Nanobody design against a Mobiluncus mulieris toxin

This site asks a binder to cover greasy strand residues while satisfying the acidic side chains and backbone polar groups in the loops beside them. The target is the toxin component of a toxin-antitoxin system from Mobiluncus mulieris, possibly just one domain of it. All structures here are computed, and the binding outcomes are judged from those models, not measured.

Target sequence: MSKIIPSAYKHGFTDADILCAWDNYVWQIVEVQEPPKVIRLGYDSKARALEVGGVFDSEDWLIIHAMKARKKYLQQVPMPVRGYLL

Starting nanobody: QVQLVESGGGLVQAGGSLRLSCAASGRTFSNYDMGWFRQAPGKEREFVAAIYWSDGSTYYADSVKGRFTISRDNAKNTVYLQMNSLKPEDTAVYYCAAHPKDLRFPSYPSVWLYWGQGTQVTVSS

Modelled complex:
Amino acid sequence: MSKIIPSAYKHGFTDADILCAWDNYVWQIVEVQEPPKVIRLGYDSKARALEVGGVFDSEDWLIIHAMKARKKYLQQVPMPVRGYLL
Amino acid sequence: QVQLVESGGGLVQAGGSLRLSCAASGRTFSNYDMGWFRQAPGKEREFVAAIYWSDGSTYYADSVKGRFTISRDNAKNTVYLQMNSLKPEDTAVYYCAAHPKDLRFPSYPSVWLYWGQGTQVTVSS
């Protein structure tokens, strides 16, 4: 089960919103290889497009960041997948 | 220092078989999803197969389904690709890839975190 740390709540999203977007992501972007860090793009339980950042700590993902998805990440989604995002 | 090293490539006649191995080091990959890709000269890197951590389920590109089998041995930190009924169009450099559990869209190379250096497979007619 992914753990959410305080920095992920900075933009006011709840556990449920963050986990919905994280678990059911539409696209994932590798940010850092070591330690593994990714940005997942997904919809929360209220159909808002979120970017959710996670770091893998050898056992599970640690969610460190969550906010409304920014254009810089949305633009990296392949054209066949982009229809599932705003 | 994560490292994936492929081996078992070589020259084989059409209809033959090869088994590729991907030995992982620098960490235990038992909670990683693992995959194989290949790239022929002048072509894009293409998905071959994936095996998921969660339930051990497998997924194959249509072009290899029924001929290739992906498997893993977590005790040896190794993933395998058994290639049967090889065809000249299977000629490529084969790459191993890894990503922490719960990867989606495994057919896209850009979603995979770690890559091996590749092993050449050449299938002669």
């Amino acid at each position: 089960m992914s753990k959410i740390i305080p920095s992920a709540y900075k933009h006011g999203f709840t556990d449920a919103d963050i986990l919905c977007a994280w678990d059911n992501y539409v696209w994932q972007i590798v940010e850092v290889q070591e330690p593994p860090k990714v940005i997942r793009l997904g919809y929360d339980s209220k159909a808002r497009a979120l970017e959710v950042g996670g770091v893998f700590d050898s056992e599970d993902w640690l969610i460190i960041h969550a906010m409304k998805a920014r254009k810089k990440y949305l633009q990296q989604v392949p054209m066949p997948v982009r229809g599932y995002l705003l | 220092q994560v490292q994936l090293v492929e081996s078992g490539g070589g020259l084989v006649q059409a209809g033959g078989s090869l088994r590729l191995s991907c030995a992982a080091s620098g960490r235990t990959f038992s909670n990683y999803d693992m995959g194989w890709f290949r790239q022929a000269p002048g072509k894009e890197r293409e998905f071959v197969a994936a095996i998921y951590w969660s339930d051990g389920s497998t997924y194959y590109a249509d072009s290899v389904k029924g001929r290739f089998t992906i498997s893993r041995d977590n005790a040896k930190n190794t993933v395998y690709l058994q290639m049967n009924s090889l065809k000249p169009e299977d000629t490529a450099v084969y790459y191993c890839a890894a990503h922490p559990k719960d990867l989606r869209f495994p057919s896209y190379p850009s979603v995979w975190l770690y890559w091996g250096q590749g092993t050449q497979v050449t299938v002669s007619s």

Numbering runs sequentially along each chain, without an antibody scheme. In the starting model, CDR1 residues Arg27, Asn31 and Tyr32 meet the target around Glu34, Phe56 and Ser58. CDR3 supplies the rest of the interface, reaching from target Tyr25 and Trp27 across to Gln33, Asp60 and Trp61. Every change is in the nanobody, and each variant is built on and compared with the current lead, initially the starting design.

P100T+S110Y is predicted to destabilize the complex severely. In the lead, CDR3 Pro100 rests against target Pro36, Phe56 and Trp61, while Ser110 only grazes Trp27 and Val30. The variant cannot be placed reliably on the target. Losing the rigid proline ring or crowding in a tyrosine could each be responsible.

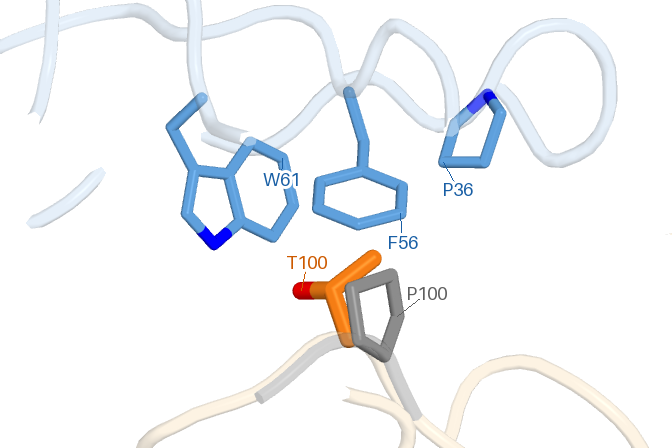
P100T near target Pro36, Phe56 and Trp61, with the variant laid onto the earlier pose; in close-ups the old side chain is gray, the new one orange and the target blue. Throughout, dashed lines are the polar contacts of just the one model drawn; a bond that most other predictions lack is treated as absent in the text.

With L103H+F105R, predicted binding is weaker. Position 103 in CDR3 stays at the fringe of target Tyr25. Phe105 lay against target Val26 and Trp27; the arginine keeps Trp27, reaches Val81 and hydrogen-bonds to the Val26 backbone. Elsewhere, nanobody Asn31 leaves target Phe56. A charge may suit this nonpolar patch poorly, but the histidine could also be the cause.

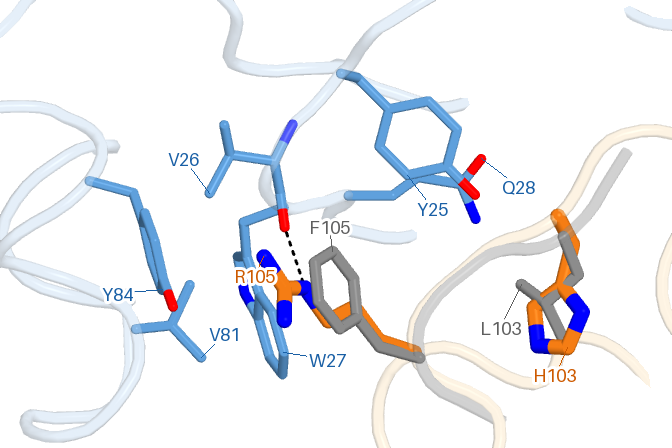
L103H+F105R with target Tyr25, Val26, Trp27, Gln28 and Val81.

R104K is predicted to stabilize the complex, and becomes the current lead. Like the arginine, this CDR3 lysine lies along target Tyr25 and hydrogen-bonds to it through both side chain and backbone, but it gives up the bond to the Asn24 backbone. The smaller charged group may fit this helix end more easily, though the contacts show no obvious gain.

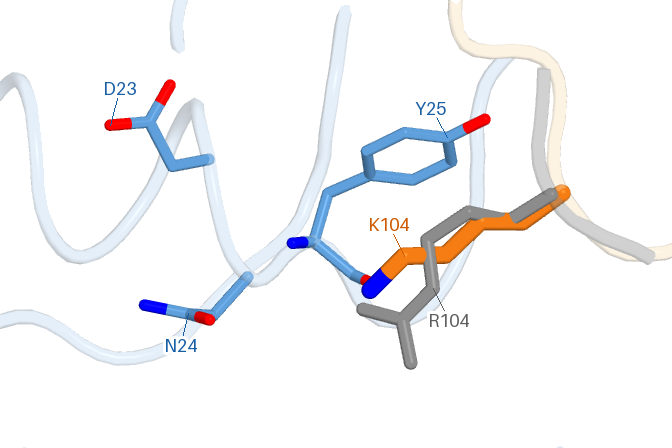
R104K beside target Asp23, Asn24 and Tyr25.

For W112M, the modelled interaction gets much weaker. Trp112 has no persistent contact with the target, and methionine merely brushes target Val30, so lost contacts do not explain the result. The indole plausibly works within the nanobody, supporting the shape of CDR3.

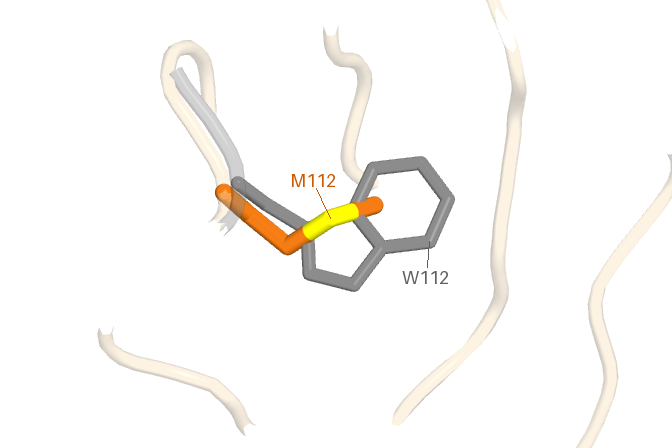
W112M, with no target residue close enough to be drawn.

V111I+W112N is expected to be a far weaker binder. Nanobody Val111 normally leans on target Trp27, but the variant has no dependable bound arrangement from which to read contacts. Removing Trp112 is the likelier cause, given the methionine result, although the larger isoleucine is not tested separately.

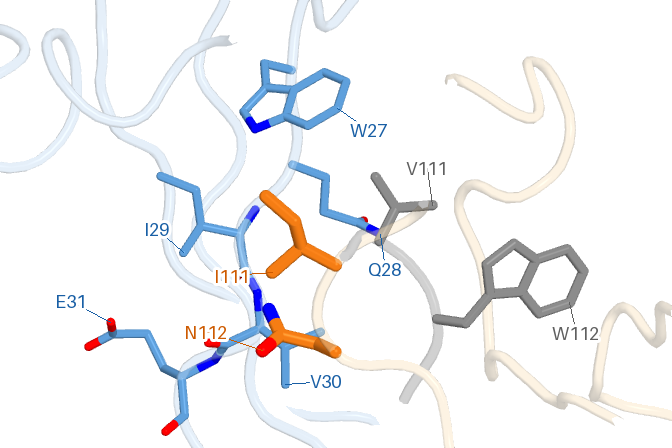
V111I+W112N laid onto the earlier pose, near target Trp27, Gln28, Ile29, Val30 and Glu31.

L113M makes the modelled interaction stronger and is carried forward. Both CDR3 side chains nestle among target Val30, Gln33 and Pro36, with a backbone hydrogen bond to Gln33. Nanobody Pro100 loses its contact with target Pro36, and nanobody Tyr114 its hydrogen bond to Glu34. The gain may therefore come from fit, with flexible, unbranched methionine following the surface better than leucine.

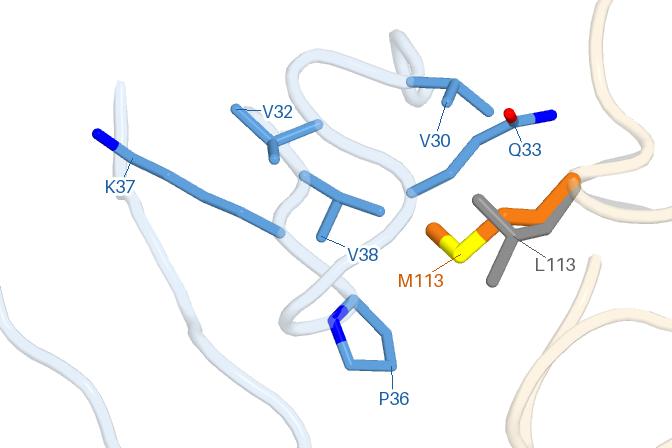
L113M among target Val30, Val32, Gln33, Pro36, Lys37 and Val38.

L103G is predicted to be neutral, so the lead keeps leucine. Leucine and glycine both only skim target Tyr25 and Gln28. Removing the whole side chain at no clear cost suggests that it contributes little to the interface.

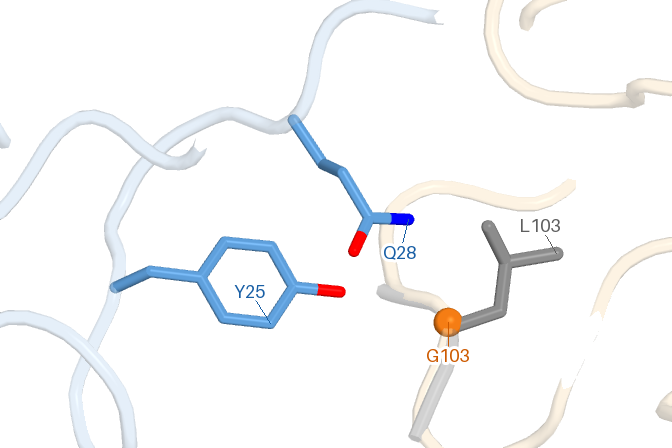
L103G near target Tyr25 and Gln28.

N31T leaves predicted binding about the same and is not adopted. In CDR1, threonine reproduces the asparagine's contact with target Phe56 and its hydrogen bond to the Ser58 backbone. Either small polar side chain appears able to do this job.

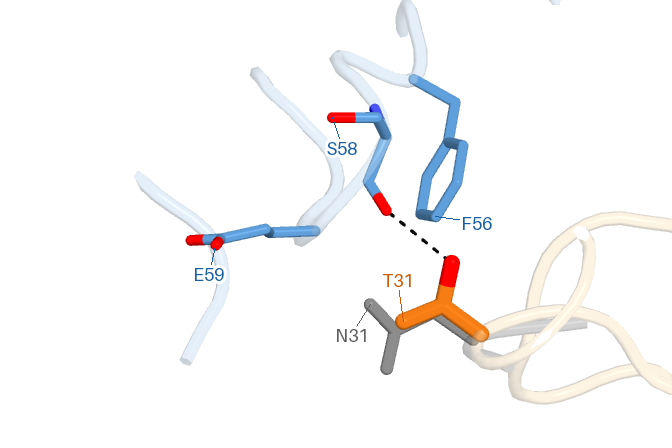
N31T beside target Phe56, Ser58 and Glu59.

F105L+Y108I is predicted to be deleterious. Both new CDR3 side chains still touch target Trp27, but isoleucine lacks the tyrosine's reach to Pro78. Nanobody Val111 also loses Trp27, and the Lys104 side chain loses its bond to the target Tyr25 backbone. The shorter aliphatic pair probably covers this patch less well, though the cost cannot be assigned to either change.

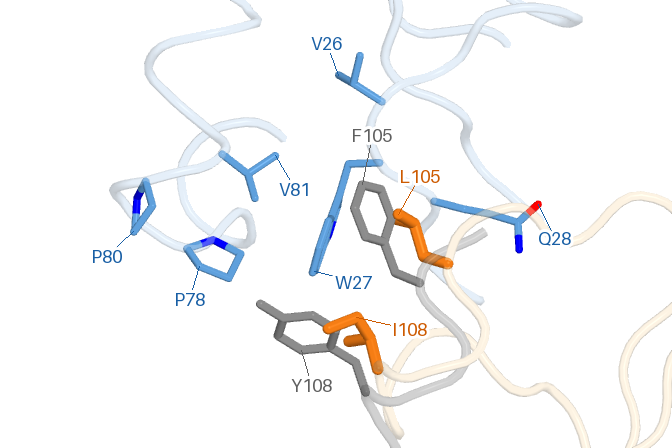
F105L+Y108I with target Val26, Trp27, Gln28, Pro78, Pro80 and Val81.

M113S is expected to be a weaker binder. Serine keeps the backbone hydrogen bond to target Gln33 but loses the methionine's side-chain contacts with Val30, Gln33 and Pro36. Nanobody Pro100 and Tyr114 now touch target Pro36, and Tyr114 regains Glu34, apparently without making up for the vacated nonpolar surface.

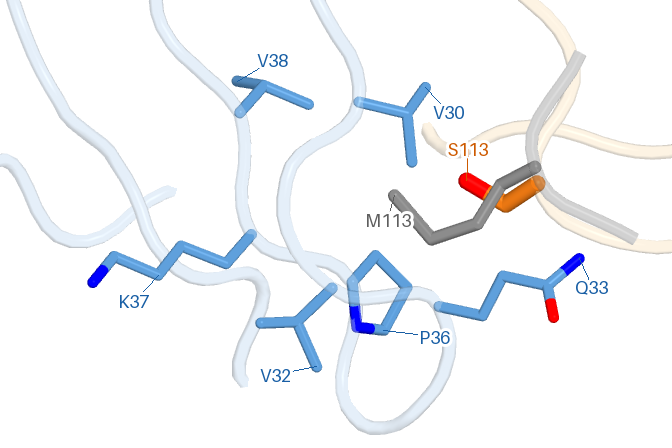
M113S among target Val30, Val32, Gln33, Pro36, Lys37 and Val38.

With K104F, the modelled interaction is essentially unchanged, and lysine stays. Phenylalanine cannot donate the side-chain hydrogen bond to target Tyr25, but it lies against that residue and preserves the bond made by its own backbone. Nanobody Tyr108 also gains target Val81. A positive charge at 104 thus seems dispensable.

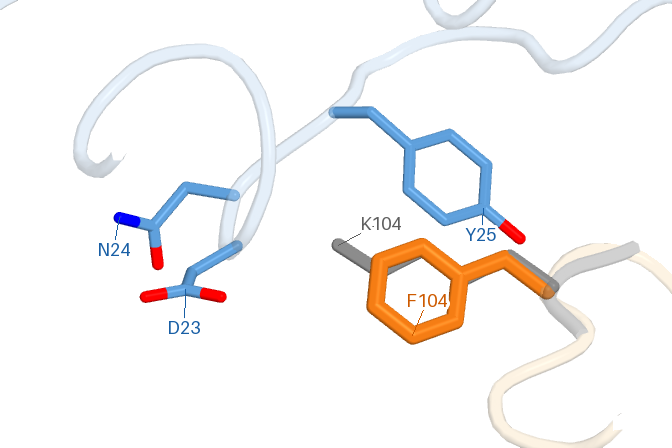
K104F beside target Asp23, Asn24 and Tyr25.

Y108H+Y114V is predicted to destabilize the complex greatly. Histidine at 108 retains target Trp27 but not Pro78. Tyr114, at the end of CDR3, lay against target Gln33 and hydrogen-bonded to its backbone, whereas valine makes no lasting contact. The loop loses reach at separate parts of the site, and either loss could dominate.

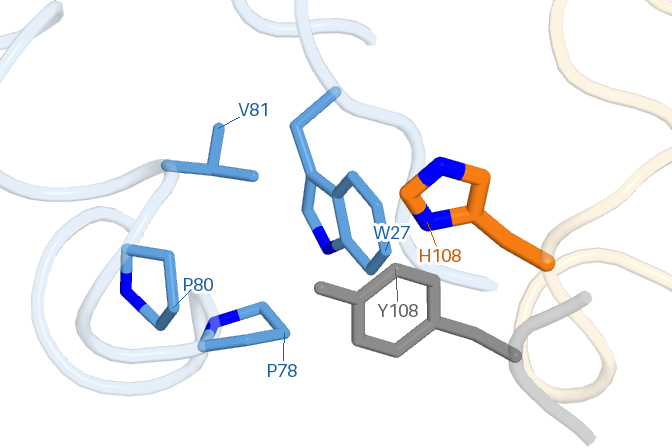
Y108H with target Trp27, Pro78, Pro80 and Val81.

For L103Y, predicted binding is much weaker. The leucine's faint contact with target Tyr25 and Gln28 disappears, and tyrosine finds no stable partner. That small loss hardly explains the outcome, since glycine is tolerated here. The bulky ring may instead disturb how the loop sits.

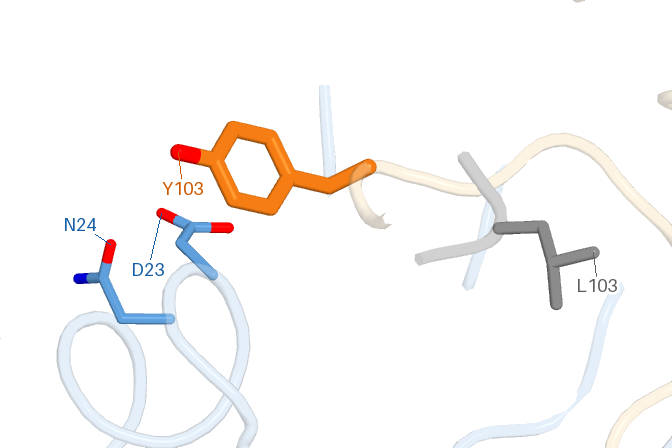
L103Y near target Asp23 and Asn24, with the old binder laid onto the new pose.

F105Q+S110V is predicted to be beneficial, and both changes enter the current lead. Glutamine keeps the phenylalanine's contact with target Trp27, while valine sits against that indole where serine only grazed it. Nanobody Lys104 also gains a hydrogen bond to the target Asp23 backbone. Better nonpolar coverage of Trp27 is an appealing explanation, but neither change is tested alone.

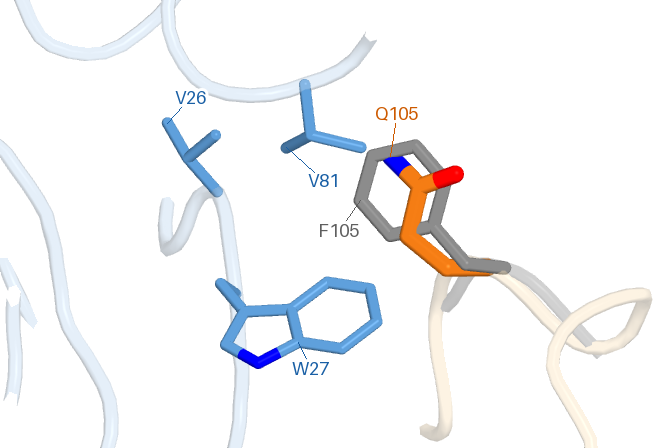
F105Q with target Val26, Trp27 and Val81.

D102G+K104R is predicted to be neutral and is not kept. Glycine preserves the backbone hydrogen bond from CDR3 position 102 to target Tyr25, which needs no side chain. Arginine keeps the bond to target Asp23 and touches Asn24, but loses the side-chain bond to Tyr25. Since lysine was favored over arginine earlier, the changes may offset each other, or the preference may depend on the surrounding loop.

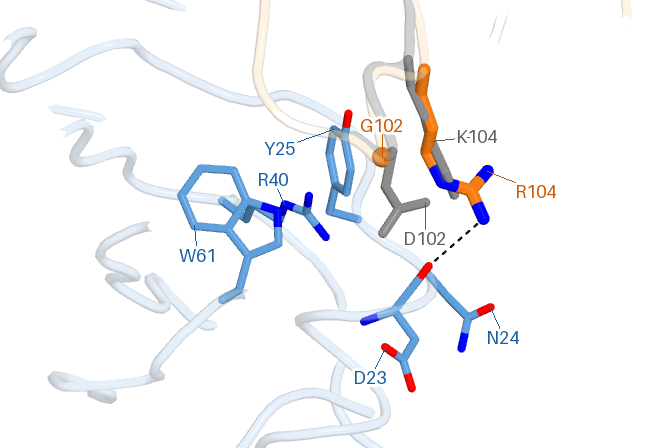
D102G+K104R with target Asp23, Asn24, Tyr25, Arg40 and Trp61.

M113Y weakens the modelled interaction sharply. Tyrosine covers the same target residues as methionine, extends to Val38 and hydrogen-bonds to the backbone of Val32 and Lys37. However, the backbone of target Gln33 loses its bond from nanobody Tyr114, position 113 loses its own backbone bond to Gln33, and the Lys104 side chain lets go of target Asp23 and Tyr25. The ring seems to gain its contacts by displacing the loop.

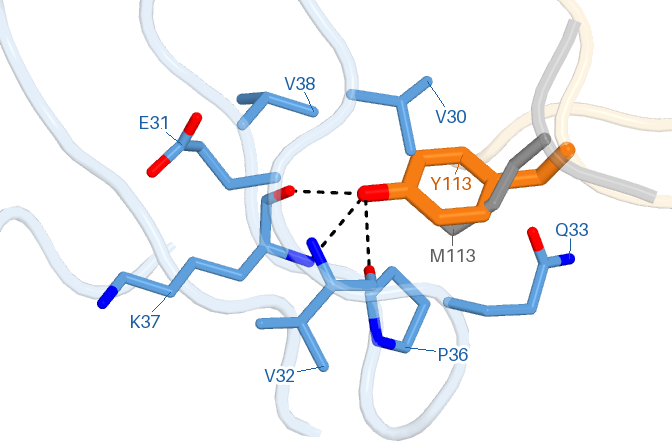
M113Y among target Val30, Glu31, Val32, Gln33, Pro36, Lys37 and Val38.

The reversion M113L is predicted to be deleterious. Leucine matches methionine's contacts with target Val30, Gln33 and Pro36, and nanobody Tyr114 regains Glu34. Farther away, nanobody Asn31 leaves target Phe56, and the Lys104 side chain loses its bonds to Asp23 and Tyr25. The predicted preference for methionine therefore holds in a second background, perhaps because side-chain shape here affects how the whole nanobody seats.

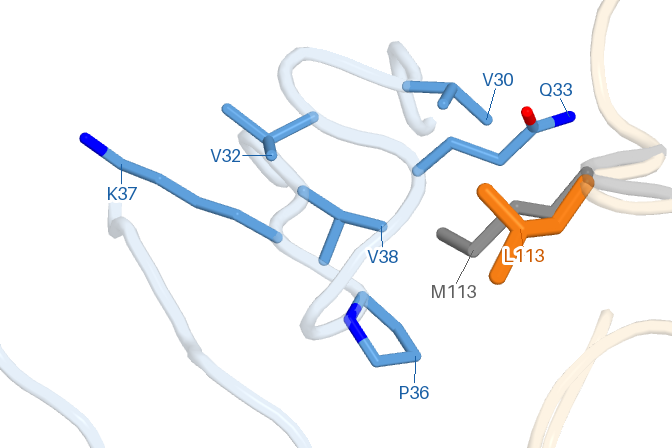
M113L among target Val30, Val32, Gln33, Pro36, Lys37 and Val38.

P100S is expected to be a much weaker binder. The lead's proline sits against target Phe56 and Trp61, and with serine the model finds no convincing way to dock. This single change isolates position 100, and suggests that the ring matters as a nonpolar contact, as a restraint on the CDR3 backbone, or both.

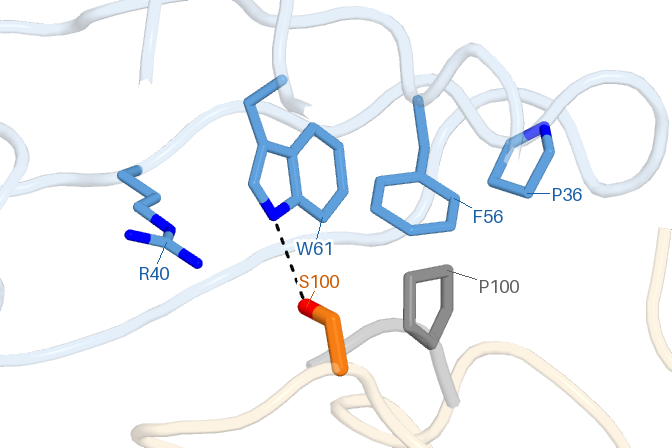
P100S near target Pro36, Arg40, Phe56 and Trp61.

The best design overall carries R104K+F105Q+S110V+L113M. Its predicted binding is far stronger than that of the starting nanobody, and its interface is modelled with confidence.

Final nanobody: QVQLVESGGGLVQAGGSLRLSCAASGRTFSNYDMGWFRQAPGKEREFVAAIYWSDGSTYYADSVKGRFTISRDNAKNTVYLQMNSLKPEDTAVYYCAAHPKDLKQPSYPVVWMYWGQGTQVTVSS

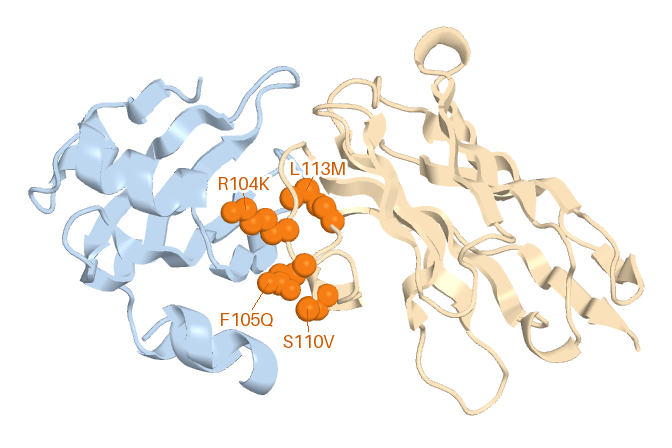
The whole final complex, with the target pale blue, the nanobody pale orange and the side chains that differ from the start shown as orange spheres.

The predictions favor a well-supported CDR3 that fits the target's nonpolar patches closely. They favor proline at nanobody position 100, against target Phe56 and Trp61, and flexible methionine at 113, against Val30, Gln33 and Pro36. Trp112 is worth keeping despite its lack of steady target contact. Target Trp27 is best covered by Gln105, Tyr108, Val110 and Val111 together. The long reach of nanobody Tyr108 to target Pro78, and of Tyr114 to Gln33, also appears useful, though the evidence at all these positions comes from paired changes.

At the polar rim, the models hold target Tyr25 through the backbone of nanobody positions 102 and 104, with lysine or phenylalanine serving at 104 and asparagine or threonine at 31. The salt bridges from nanobody Arg27 to target Glu34 and from nanobody Lys101 to target Asp60 persist in the final design, as does the bond from nanobody His99 to target Gln28, but none is tested directly. The predictions argue against small polar residues at 100 or 113, replacement of Trp112, and tyrosine at 103 or 113. Added contacts are favored only when the rest of the loop can keep its place.